# Sequence changes in a minibinder against a DUF192 domain-containing protein

The target was a DUF192 domain-containing protein from Gammaproteobacteria.

Target sequence: MKRFIVSFILMVGFYVHYSGAQEVVFDKQPLVINGITLQAEVAETTEQRQQGLMNRKTLDQGHGMLFKFDVDSAPCFWMKNTYIPLSLAFINKDGFILQIEQLSPESTHLACSEYPIRYALEVQQGWFYEQNIDVGAKVEGINRSTP

Starting binder sequence: MDRQLTREEAMELLRLIREVLKESEIRVSVSFEENGRPLFSVHVGPDPHEGYELYTFNQFVEVLAALGVKVEEE

The predicted pose of the binder on its target:
């Protein structure tokens, strides 16, 4: 395996401009994990994934947000403008949970996938633990088309 | 022709860059085409989901260099 050397040179300051977000609507999709049903809002488009659960005050138990990616990828998740404590599962193309992260409200900490994944699932923090869902669990119903 | 990293090489490179950049506003990620070809993305700023482009390995190295990050193969 080839090795890489990565170093940081003197950097010029950068800043980001952004436009206002468009109104975003999410379809719902049932998922089953360890025989437990979860109602997920689906984020498939770039805009839906960017919005996620930002500005939400609550998320009911047994509800979540399923992020779908078109290809295998190793994304990072950010809690900017996200006020609900969340747990995040990174899920491969076959529906298996590979990694679970705990996300604190408004944290600057990034939760990045250490594996190529196809889906990510956000739920209320502690919900996976309460349901005895851990790495290796299969998420069923994940490939369902939105009506 | 652009350098095409294997999945293993791409994930290792990503890990190294993320460690170097952990204190910065620069965010990197990777996507894999069906043929296994890795495509990289770079974001600058507080929102890692805003304004991304997919780069081949050679383009990614050039973009990172412009941001002050040097990548060298051994």
């Amino acid at each position: 395996m080839k090795r890489f050397i990565v170093s940081f040179i003197l950097m010029v300051g950068f800043y980001v401009h952004y436009s206002g977000a468009q109104e975003v609507v999410f379809d719902k999709q049932p998922l089953v994990i360890n025989g437990i049903t979860l109602q997920a809002e689906v984020a498939e488009t770039t805009e839906q994934r960017q919005q996620g659960l930002m500005n939400r005050k609550t998320l009911d138990q047994g509800h979540g947000m399923l992020f779908k990616f078109d290809v295998d990828s190793a994304p990072c998740f950010w809690m900017k403008n996200t006020y609900i404590p969340l747990s995040l599962a990174f899920i491969n193309k076959d529906g298996f949970i590979l990694q679970i992260e705990q996300l604190s409200p408004e944290s600057t900490h990034l939760a990045c996938s250490e594996y190529p994944i196809r889906y990510a699932l956000e739920v209320q923090q502690g919900w996976f633990y309460e349901q005895n869902i851990d790495v290796g669990a299969k998420v069923e119903g994940i490939n369902r088309s939105t009506p | 022709m652009d350098r095409q990293l294997t999945r293993e090489e791409a994930m290792e490179l990503l890990r190294l860059i993320r460690e170097v950049l952990k204190e910065s506003e620069i965010r990197v990620s990777v996507s894999f085409e069906e043929n296994g070809r890795p495509l990289f993305s770079v974001h600058v700023g507080p929102d890692p989901h805003e304004g991304y482009e997919l780069y081949t390995f050679n383009q990614f190295v050039e973009v990172l260099a412009a941001l002050g990050v040097k990548v060298e193969e051994e």

All structures were computer models of the target with the binder, and every binding outcome was predicted from them rather than measured.

Mutant 1. Arginine 27, in the binder's first strand, was changed to glycine. The starting design, which served as the first incumbent, had no reliable docked position, so no contacts could be assigned to the arginine. The change was predicted to improve binding greatly, and the mutant became the incumbent. Gly27 only grazed the target's Leu110. Since glycine has no side chain to offer, the benefit probably came from removing a long, charged group that had kept the strand from settling against the target.

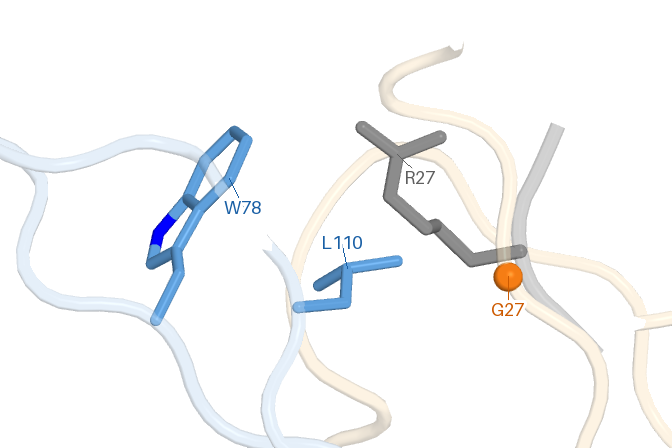
Arginine 27 to glycine near target Trp78 and Leu110, with the old side chain in gray, the new residue in orange and target residues in blue. In every panel, a dashed line is a polar contact in that particular model; only those that persist from model to model count as bonds in the text.

Mutant 2. Phenylalanine 32, in the same strand, was changed to asparagine, and loop lysine 70 to glutamine. Phe32 had packed against target Asp72 and Pro116 and shared a backbone hydrogen bond with Asp72, while Lys70 had a backbone hydrogen bond to target Ser7. The pair was predicted to be severely damaging, and the binder no longer docked convincingly. A small polar amide would replace an aromatic ring poorly against proline, which made position 32 the likelier cause, although the changes were not separated.

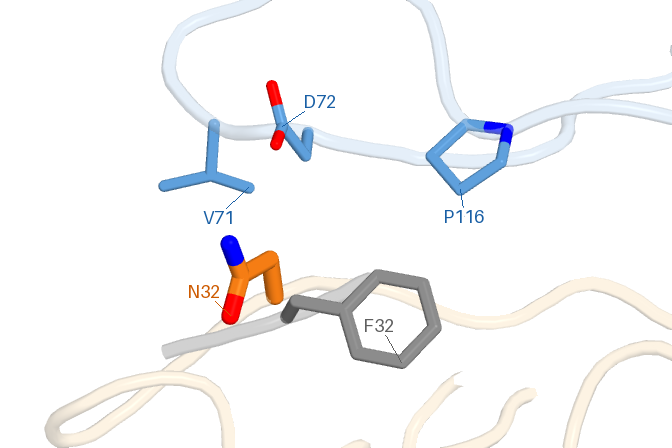
Phenylalanine 32 to asparagine, overlaid on the incumbent's pose, with target Val71, Asp72 and Pro116.

Mutant 3. Two loop residues were changed, proline 46 to tyrosine and glutamate 74 to lysine. Pro46 had rested on target Trp78, and Glu74 had touched target Arg3 and Ile5, with a backbone hydrogen bond to Arg3. The combination was predicted to be tolerated, with no clear gain, and the incumbent was kept. Tyr46 lay against target Arg49, Gln50 and Phe77, whereas Lys74 found no stable partner. Either the new ring contacts offset the lost ones, or neither set mattered much.

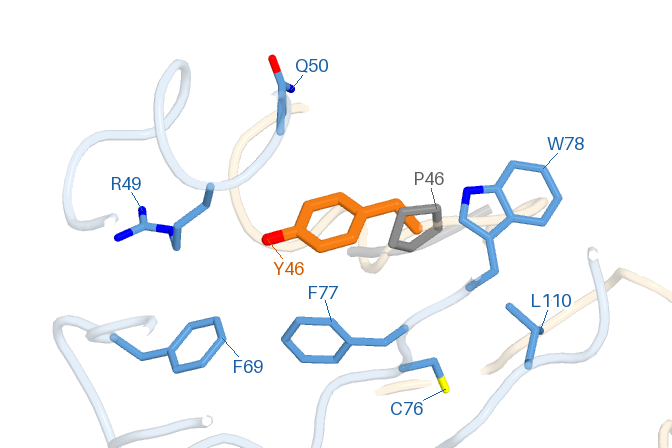
Proline 46 to tyrosine, with target Arg49, Gln50, Phe69, Cys76, Phe77, Trp78 and Leu110.

Mutant 4. Arginine 7, in the first helix, was changed to glycine, and valine 30, in the first strand, to glutamine. Arg7 had formed a salt bridge with target Asp72 and leaned on Pro116, and the backbone of Val30 had hydrogen-bonded to target Ala74. The result was a large predicted loss, with no dependable model of the complex. Glycine could not form the salt bridge and tends to destabilize helices, while glutamine suits a strand less well than the β-branched valine. Either change could have been responsible.

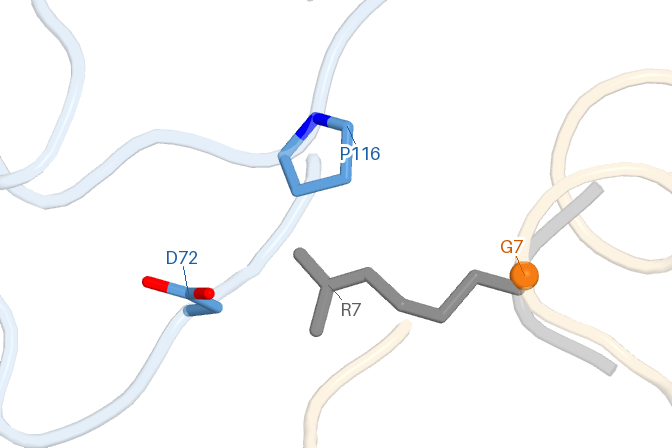
Arginine 7 to glycine, overlaid on the incumbent's pose, with target Asp72 and Pro116.

Mutant 5. In the first helix, arginine 18 was changed to lysine and valine 20 to glutamate. Arg18 had hydrogen-bonded to the target backbone at Ala74 and Ser113 and packed against Cys112, while Val20 had contacted target Val6 and Phe8. This mutant scored far below the incumbent, and its placement on the target became uncertain. Lysine kept the charge but lacked the broad guanidinium group that lets arginine bridge separate backbone carbonyls. Glutamate also put a charge where the contacts had been hydrophobic, so there were two plausible causes.

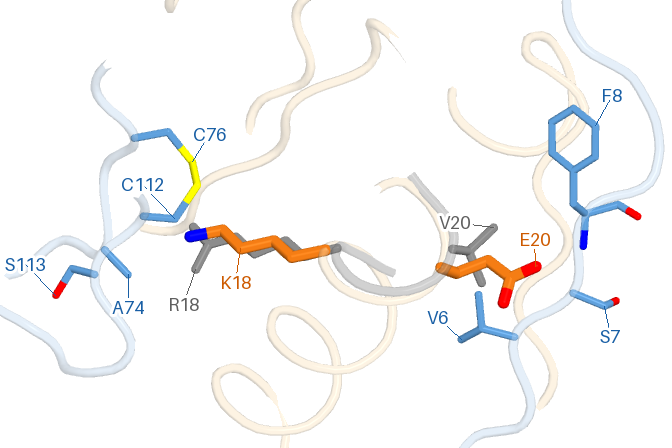
Arginine 18 to lysine and valine 20 to glutamate, overlaid on the incumbent's pose, with target Val6, Ser7, Phe8, Ala74, Cys76, Cys112 and Ser113.

Mutant 6. Arginine 18 was changed to histidine, and glutamate 74 also to histidine. Arg18 had linked target Ala74 and Ser113 beside Cys112, and Glu74 had lain against target Arg3 and Ile5. Binding was predicted to be strongly impaired, and no trustworthy pose emerged. Histidine was probably too short to span the two backbone sites. Glu74 had been replaced without net cost in mutant 3, whereas both mutants lacking Arg18 fared badly, which pointed to the arginine without isolating it.

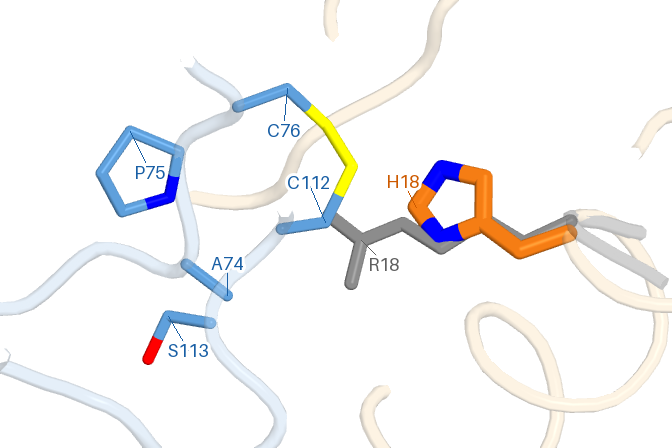
Arginine 18 to histidine, overlaid on the incumbent's pose, with target Ala74, Pro75, Cys76, Cys112 and Ser113.

Mutant 7. Near the two ends of the binder, arginine 3 was changed to lysine and glutamate 73 to valine. Arg3 had no persistent target contact, and Glu73 had packed against target Phe4. The mutant scored about level with the incumbent and was not adopted. Lys3 touched target Lys2, Val73 kept the contact with Phe4, and the binder's His49 exchanged target Phe69 for Gln50. These peripheral contacts appeared to contribute little.

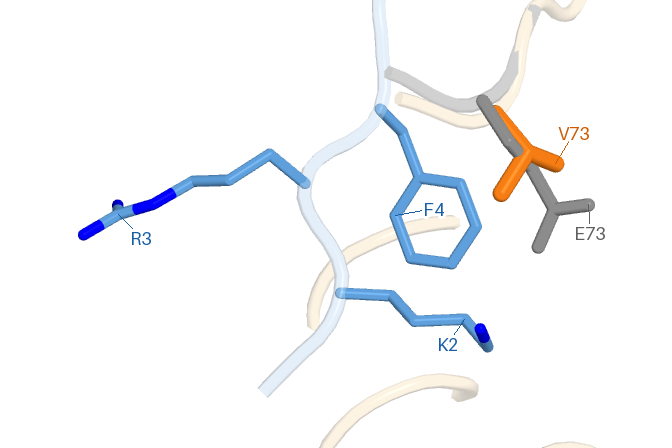
Glutamate 73 to valine, with target Lys2, Arg3 and Phe4.

Mutant 8. Leucine 21, in the first helix, was changed to phenylalanine, and glutamate 25, in the following loop, to threonine. Leu21 had made no lasting contact with the target, while Glu25 had packed against target Trp78 and Thr108. The pair was predicted to be advantageous, and the mutant became the new incumbent. Phe21 likewise stayed clear of the target, and Thr25 retained only the Trp78 contact. A compact, uncharged residue may have sat more comfortably beside the indole ring, or the phenylalanine may have improved the binder's own packing; the credit could not be divided.

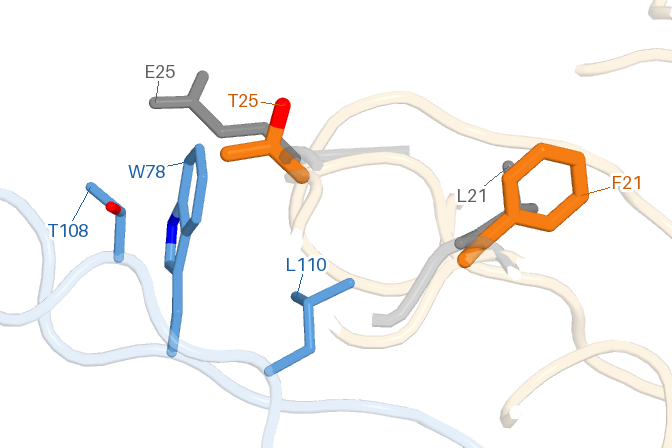
Glutamate 25 to threonine and leucine 21 to phenylalanine, with target Trp78, Thr108 and Leu110.

Mutant 9. Serine 29, in the first strand, was changed to phenylalanine, and proline 46 to methionine. Ser29 had lightly brushed target Ala74, Pro75 and Cys76, and Pro46 had packed against target Trp78. Together the changes were predicted to be highly damaging. Phe29 still skimmed Ala74 and Pro75, and Met46 still met Trp78, but the binder's His43 lost target Cys76 while its Val20 gained target Phe8. Because position 46 had accepted a tyrosine in mutant 3, crowding of the strand by the new ring at 29 was the more plausible, though unproven, explanation.

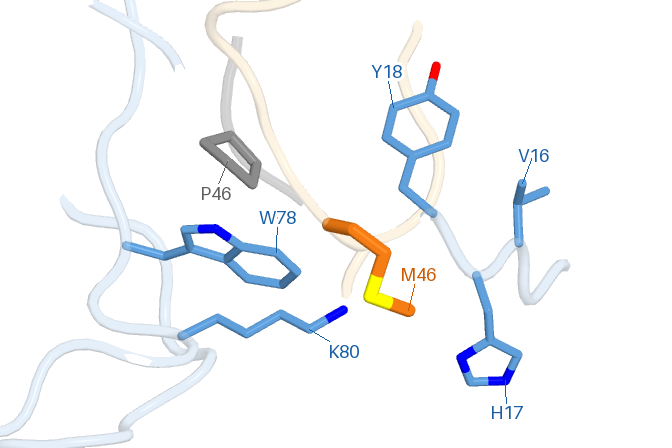
Proline 46 to methionine, with the incumbent overlaid on the mutant's pose and target Val16, His17, Tyr18, Trp78 and Lys80 drawn.

Mutant 10. Tyrosine 55 was changed to leucine and glycine 68 to glutamate. Both sat in loops, and neither had consistently touched the target. The mutant scored below the incumbent. The new residues made no stable target contacts either, but the binder shifted, separating its Thr25, His43 and Asp47 from target Trp78, Cys76 and Pro75, respectively. The effect therefore seemed indirect, perhaps passing through the shape of the binder's loops.

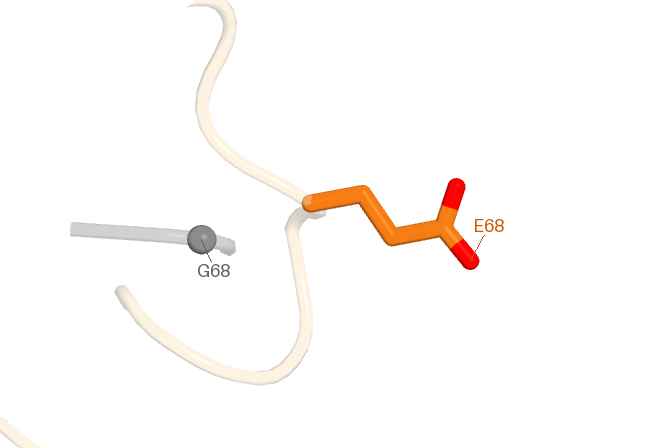
Glycine 68 to glutamate, with no target residue near enough to be drawn.

Mutant 11. Isoleucine 17 was changed to leucine and glutamate 19 to arginine, both in the first helix and both without a regular target partner. The changes were predicted to impair binding, so the incumbent stood. Leu17 and the binder's Val20 picked up contacts with target Val6, while Arg19 engaged nothing steadily. Elsewhere, the binder's His49 lost target Arg49, and its Glu50 lost a hydrogen bond to target Thr46. Extra packing near the target's N terminus apparently did not make up for these losses.

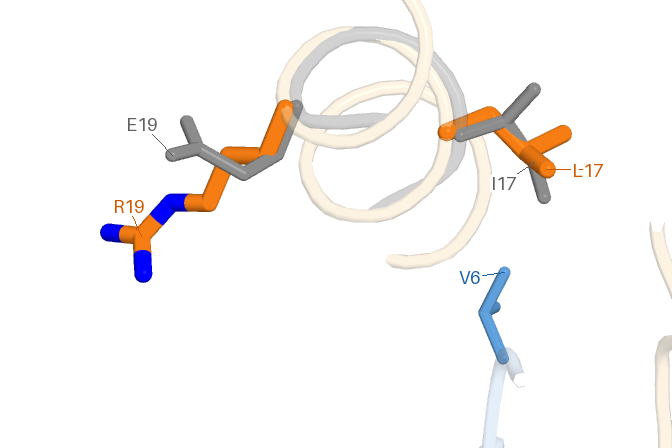
Isoleucine 17 to leucine and glutamate 19 to arginine, with the incumbent overlaid on the mutant's pose and target Val6 drawn.

Mutant 12. Glycine 68, which lay away from the target, was changed to glutamate on its own. A predicted loss followed. Glu68 formed no lasting target contact, and the binder's His49 no longer packed against target Arg49. This change was thus sufficient to explain the direction of mutant 10. Glycine can adopt backbone angles that are unfavorable for other residues, and the loop may have depended on that freedom.

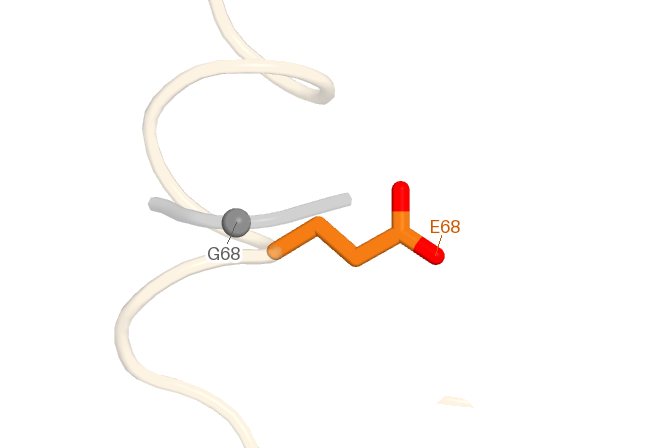
Glycine 68 to glutamate as a single change, with no target residue within drawing range.

Mutant 13. Serine 24 was changed to threonine and tyrosine 55 to leucine, at two loop positions that had no stable contact with the target. The mutant scored above the incumbent and replaced it. Neither new residue engaged the target, but the binder's Pro46 gained packing against target Cys76 and Leu110, and its Asp47 traded a contact with target Pro75 for a hydrogen bond to Gln50. The binder's His43 and His49 lost target Cys76 and Arg49, respectively. The predicted gain may have come from better seating of the Pro46 loop, although it could not be assigned to either change alone.

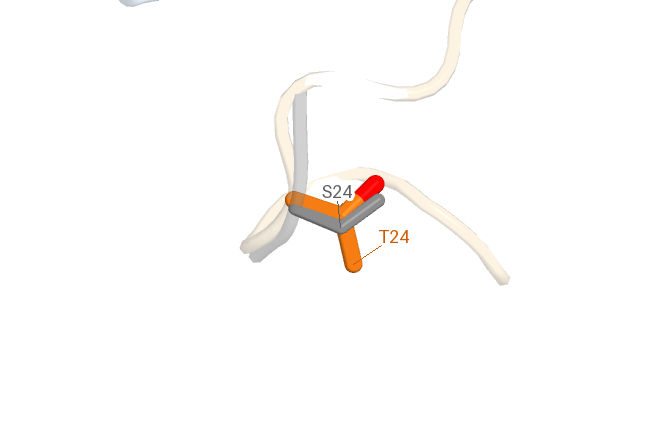
Serine 24 to threonine, with no target residue close enough to appear.

Mutant 14. Leucine 14, in the first helix, was changed to isoleucine, and loop aspartate 47 to arginine. Leu14 had only just reached target Ala74, and Asp47 had hydrogen-bonded to target Gln50. The pair was predicted to impair binding severely. Ile14 kept the faint Ala74 contact, but Arg47 lost the hydrogen bond and merely grazed target Trp78. The neighboring Pro46 left target Cys76, Phe77 and Leu110 and gained Lys80. The longer, oppositely charged residue at 47 probably displaced this loop, though an effect of isoleucine on the helix was not excluded.

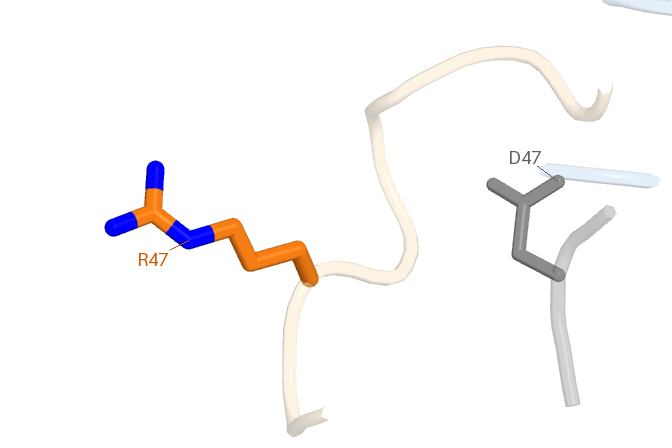
Aspartate 47 to arginine, with the incumbent overlaid on the mutant's pose and no target residue near enough to be drawn.

Mutant 15. Glycine 27, which had been in slight contact with target Leu110, was changed to glutamate. This single change was predicted to be very damaging, and the model could no longer place the binder with confidence. The same had been true with arginine here in the starting design. Since the two carry opposite charges, the site probably lacked room for a long side chain, or disfavored any charge beside the leucine.

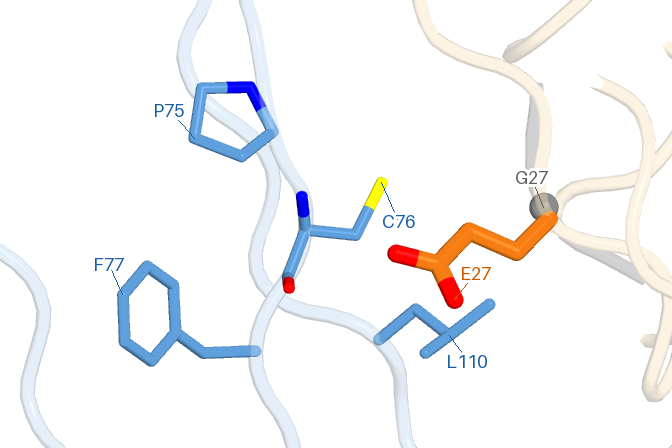
Glycine 27 to glutamate, overlaid on the incumbent's pose, with target Pro75, Cys76, Phe77 and Leu110.

Mutant 16. Threonine 25, which had packed against target Trp78, was changed to tryptophan. The mutant scored far below the incumbent. Trp25 touched target Thr108 and did not stack on Trp78. Both glutamate and threonine had maintained the Trp78 contact, which suggested that the bulky indole could not fit in the same place.

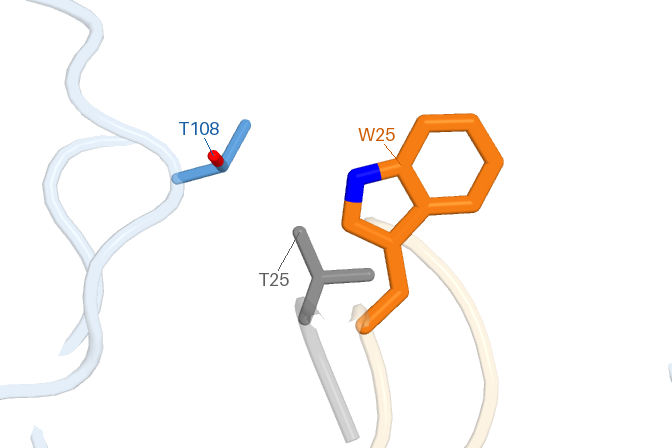
Threonine 25 to tryptophan, with the incumbent overlaid on the mutant's pose and target Thr108 drawn.

Mutant 17. Lysine 22, in the loop after the first helix, was changed to serine, and phenylalanine 32 to leucine. Lys22 had marginally contacted target His109, while Phe32 had packed against target Asp72 and Pro116 and made a backbone hydrogen bond to Asp72. The outcome was a large predicted loss. Both new residues kept the partners of the old ones, so the contacts did not explain the result. Both replacements of Phe32 had now fared poorly, consistent with a preference for the aromatic ring, but each had been accompanied by a second change.

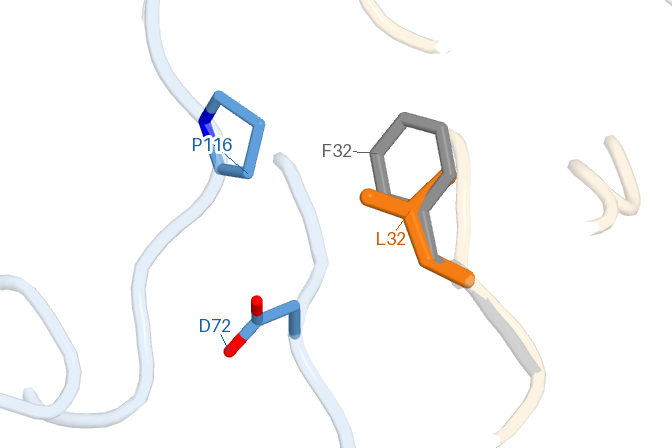
Phenylalanine 32 to leucine, with the incumbent overlaid on the mutant's pose and target Asp72 and Pro116 drawn.

The best design overall was mutant 13, which scored far above the starting design and had a confidently modeled interface. It carried leucine 21 to phenylalanine, serine 24 to threonine, glutamate 25 to threonine, arginine 27 to glycine and tyrosine 55 to leucine.

Final binder sequence: MDRQLTREEAMELLRLIREVFKETTIGVSVSFEENGRPLFSVHVGPDPHEGYELLTFNQFVEVLAALGVKVEEE

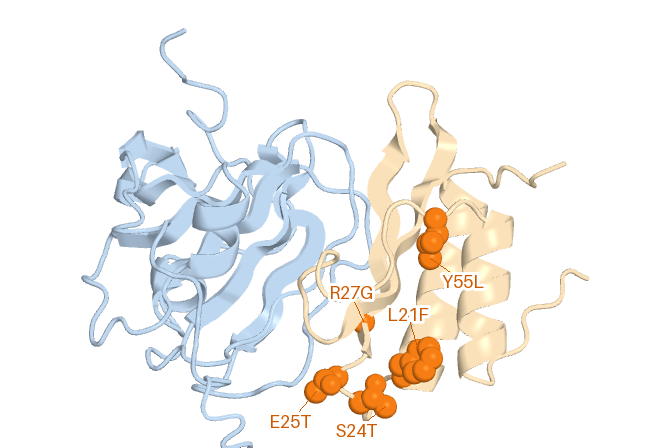
The whole final complex, with the target in pale blue, the binder in pale orange and the side chains that differ from the start as orange spheres.

The predictions favored a binder that laid its first strand along the target, with backbone hydrogen bonds from Val30 to target Ala74 and from Phe32 to target Asp72. Glycine at binder position 27 was the only predicted gain traced to a single change. From the adjacent helix, Arg7 formed a salt bridge with target Asp72, Arg18 bridged the target backbone at Ala74 and Ser113, and Met11, which was never varied, packed against target Ala74, Glu114, Tyr115 and Pro116. Around target Trp78, the models favored a compact Thr25 and a loop in which Pro46 also covered Cys76, Phe77 and Leu110 while the short Asp47 hydrogen-bonded to target Gln50.

The clearest things to avoid, according to the predictions, were a long charged side chain at binder position 27, tryptophan at 25 and glutamate in place of Gly68. Evidence from paired changes also favored keeping arginines at 7 and 18, a small residue at 29, valine at 30, an aromatic ring at 32 and aspartate at 47. New contacts with the target's N-terminal segment brought no predicted gain.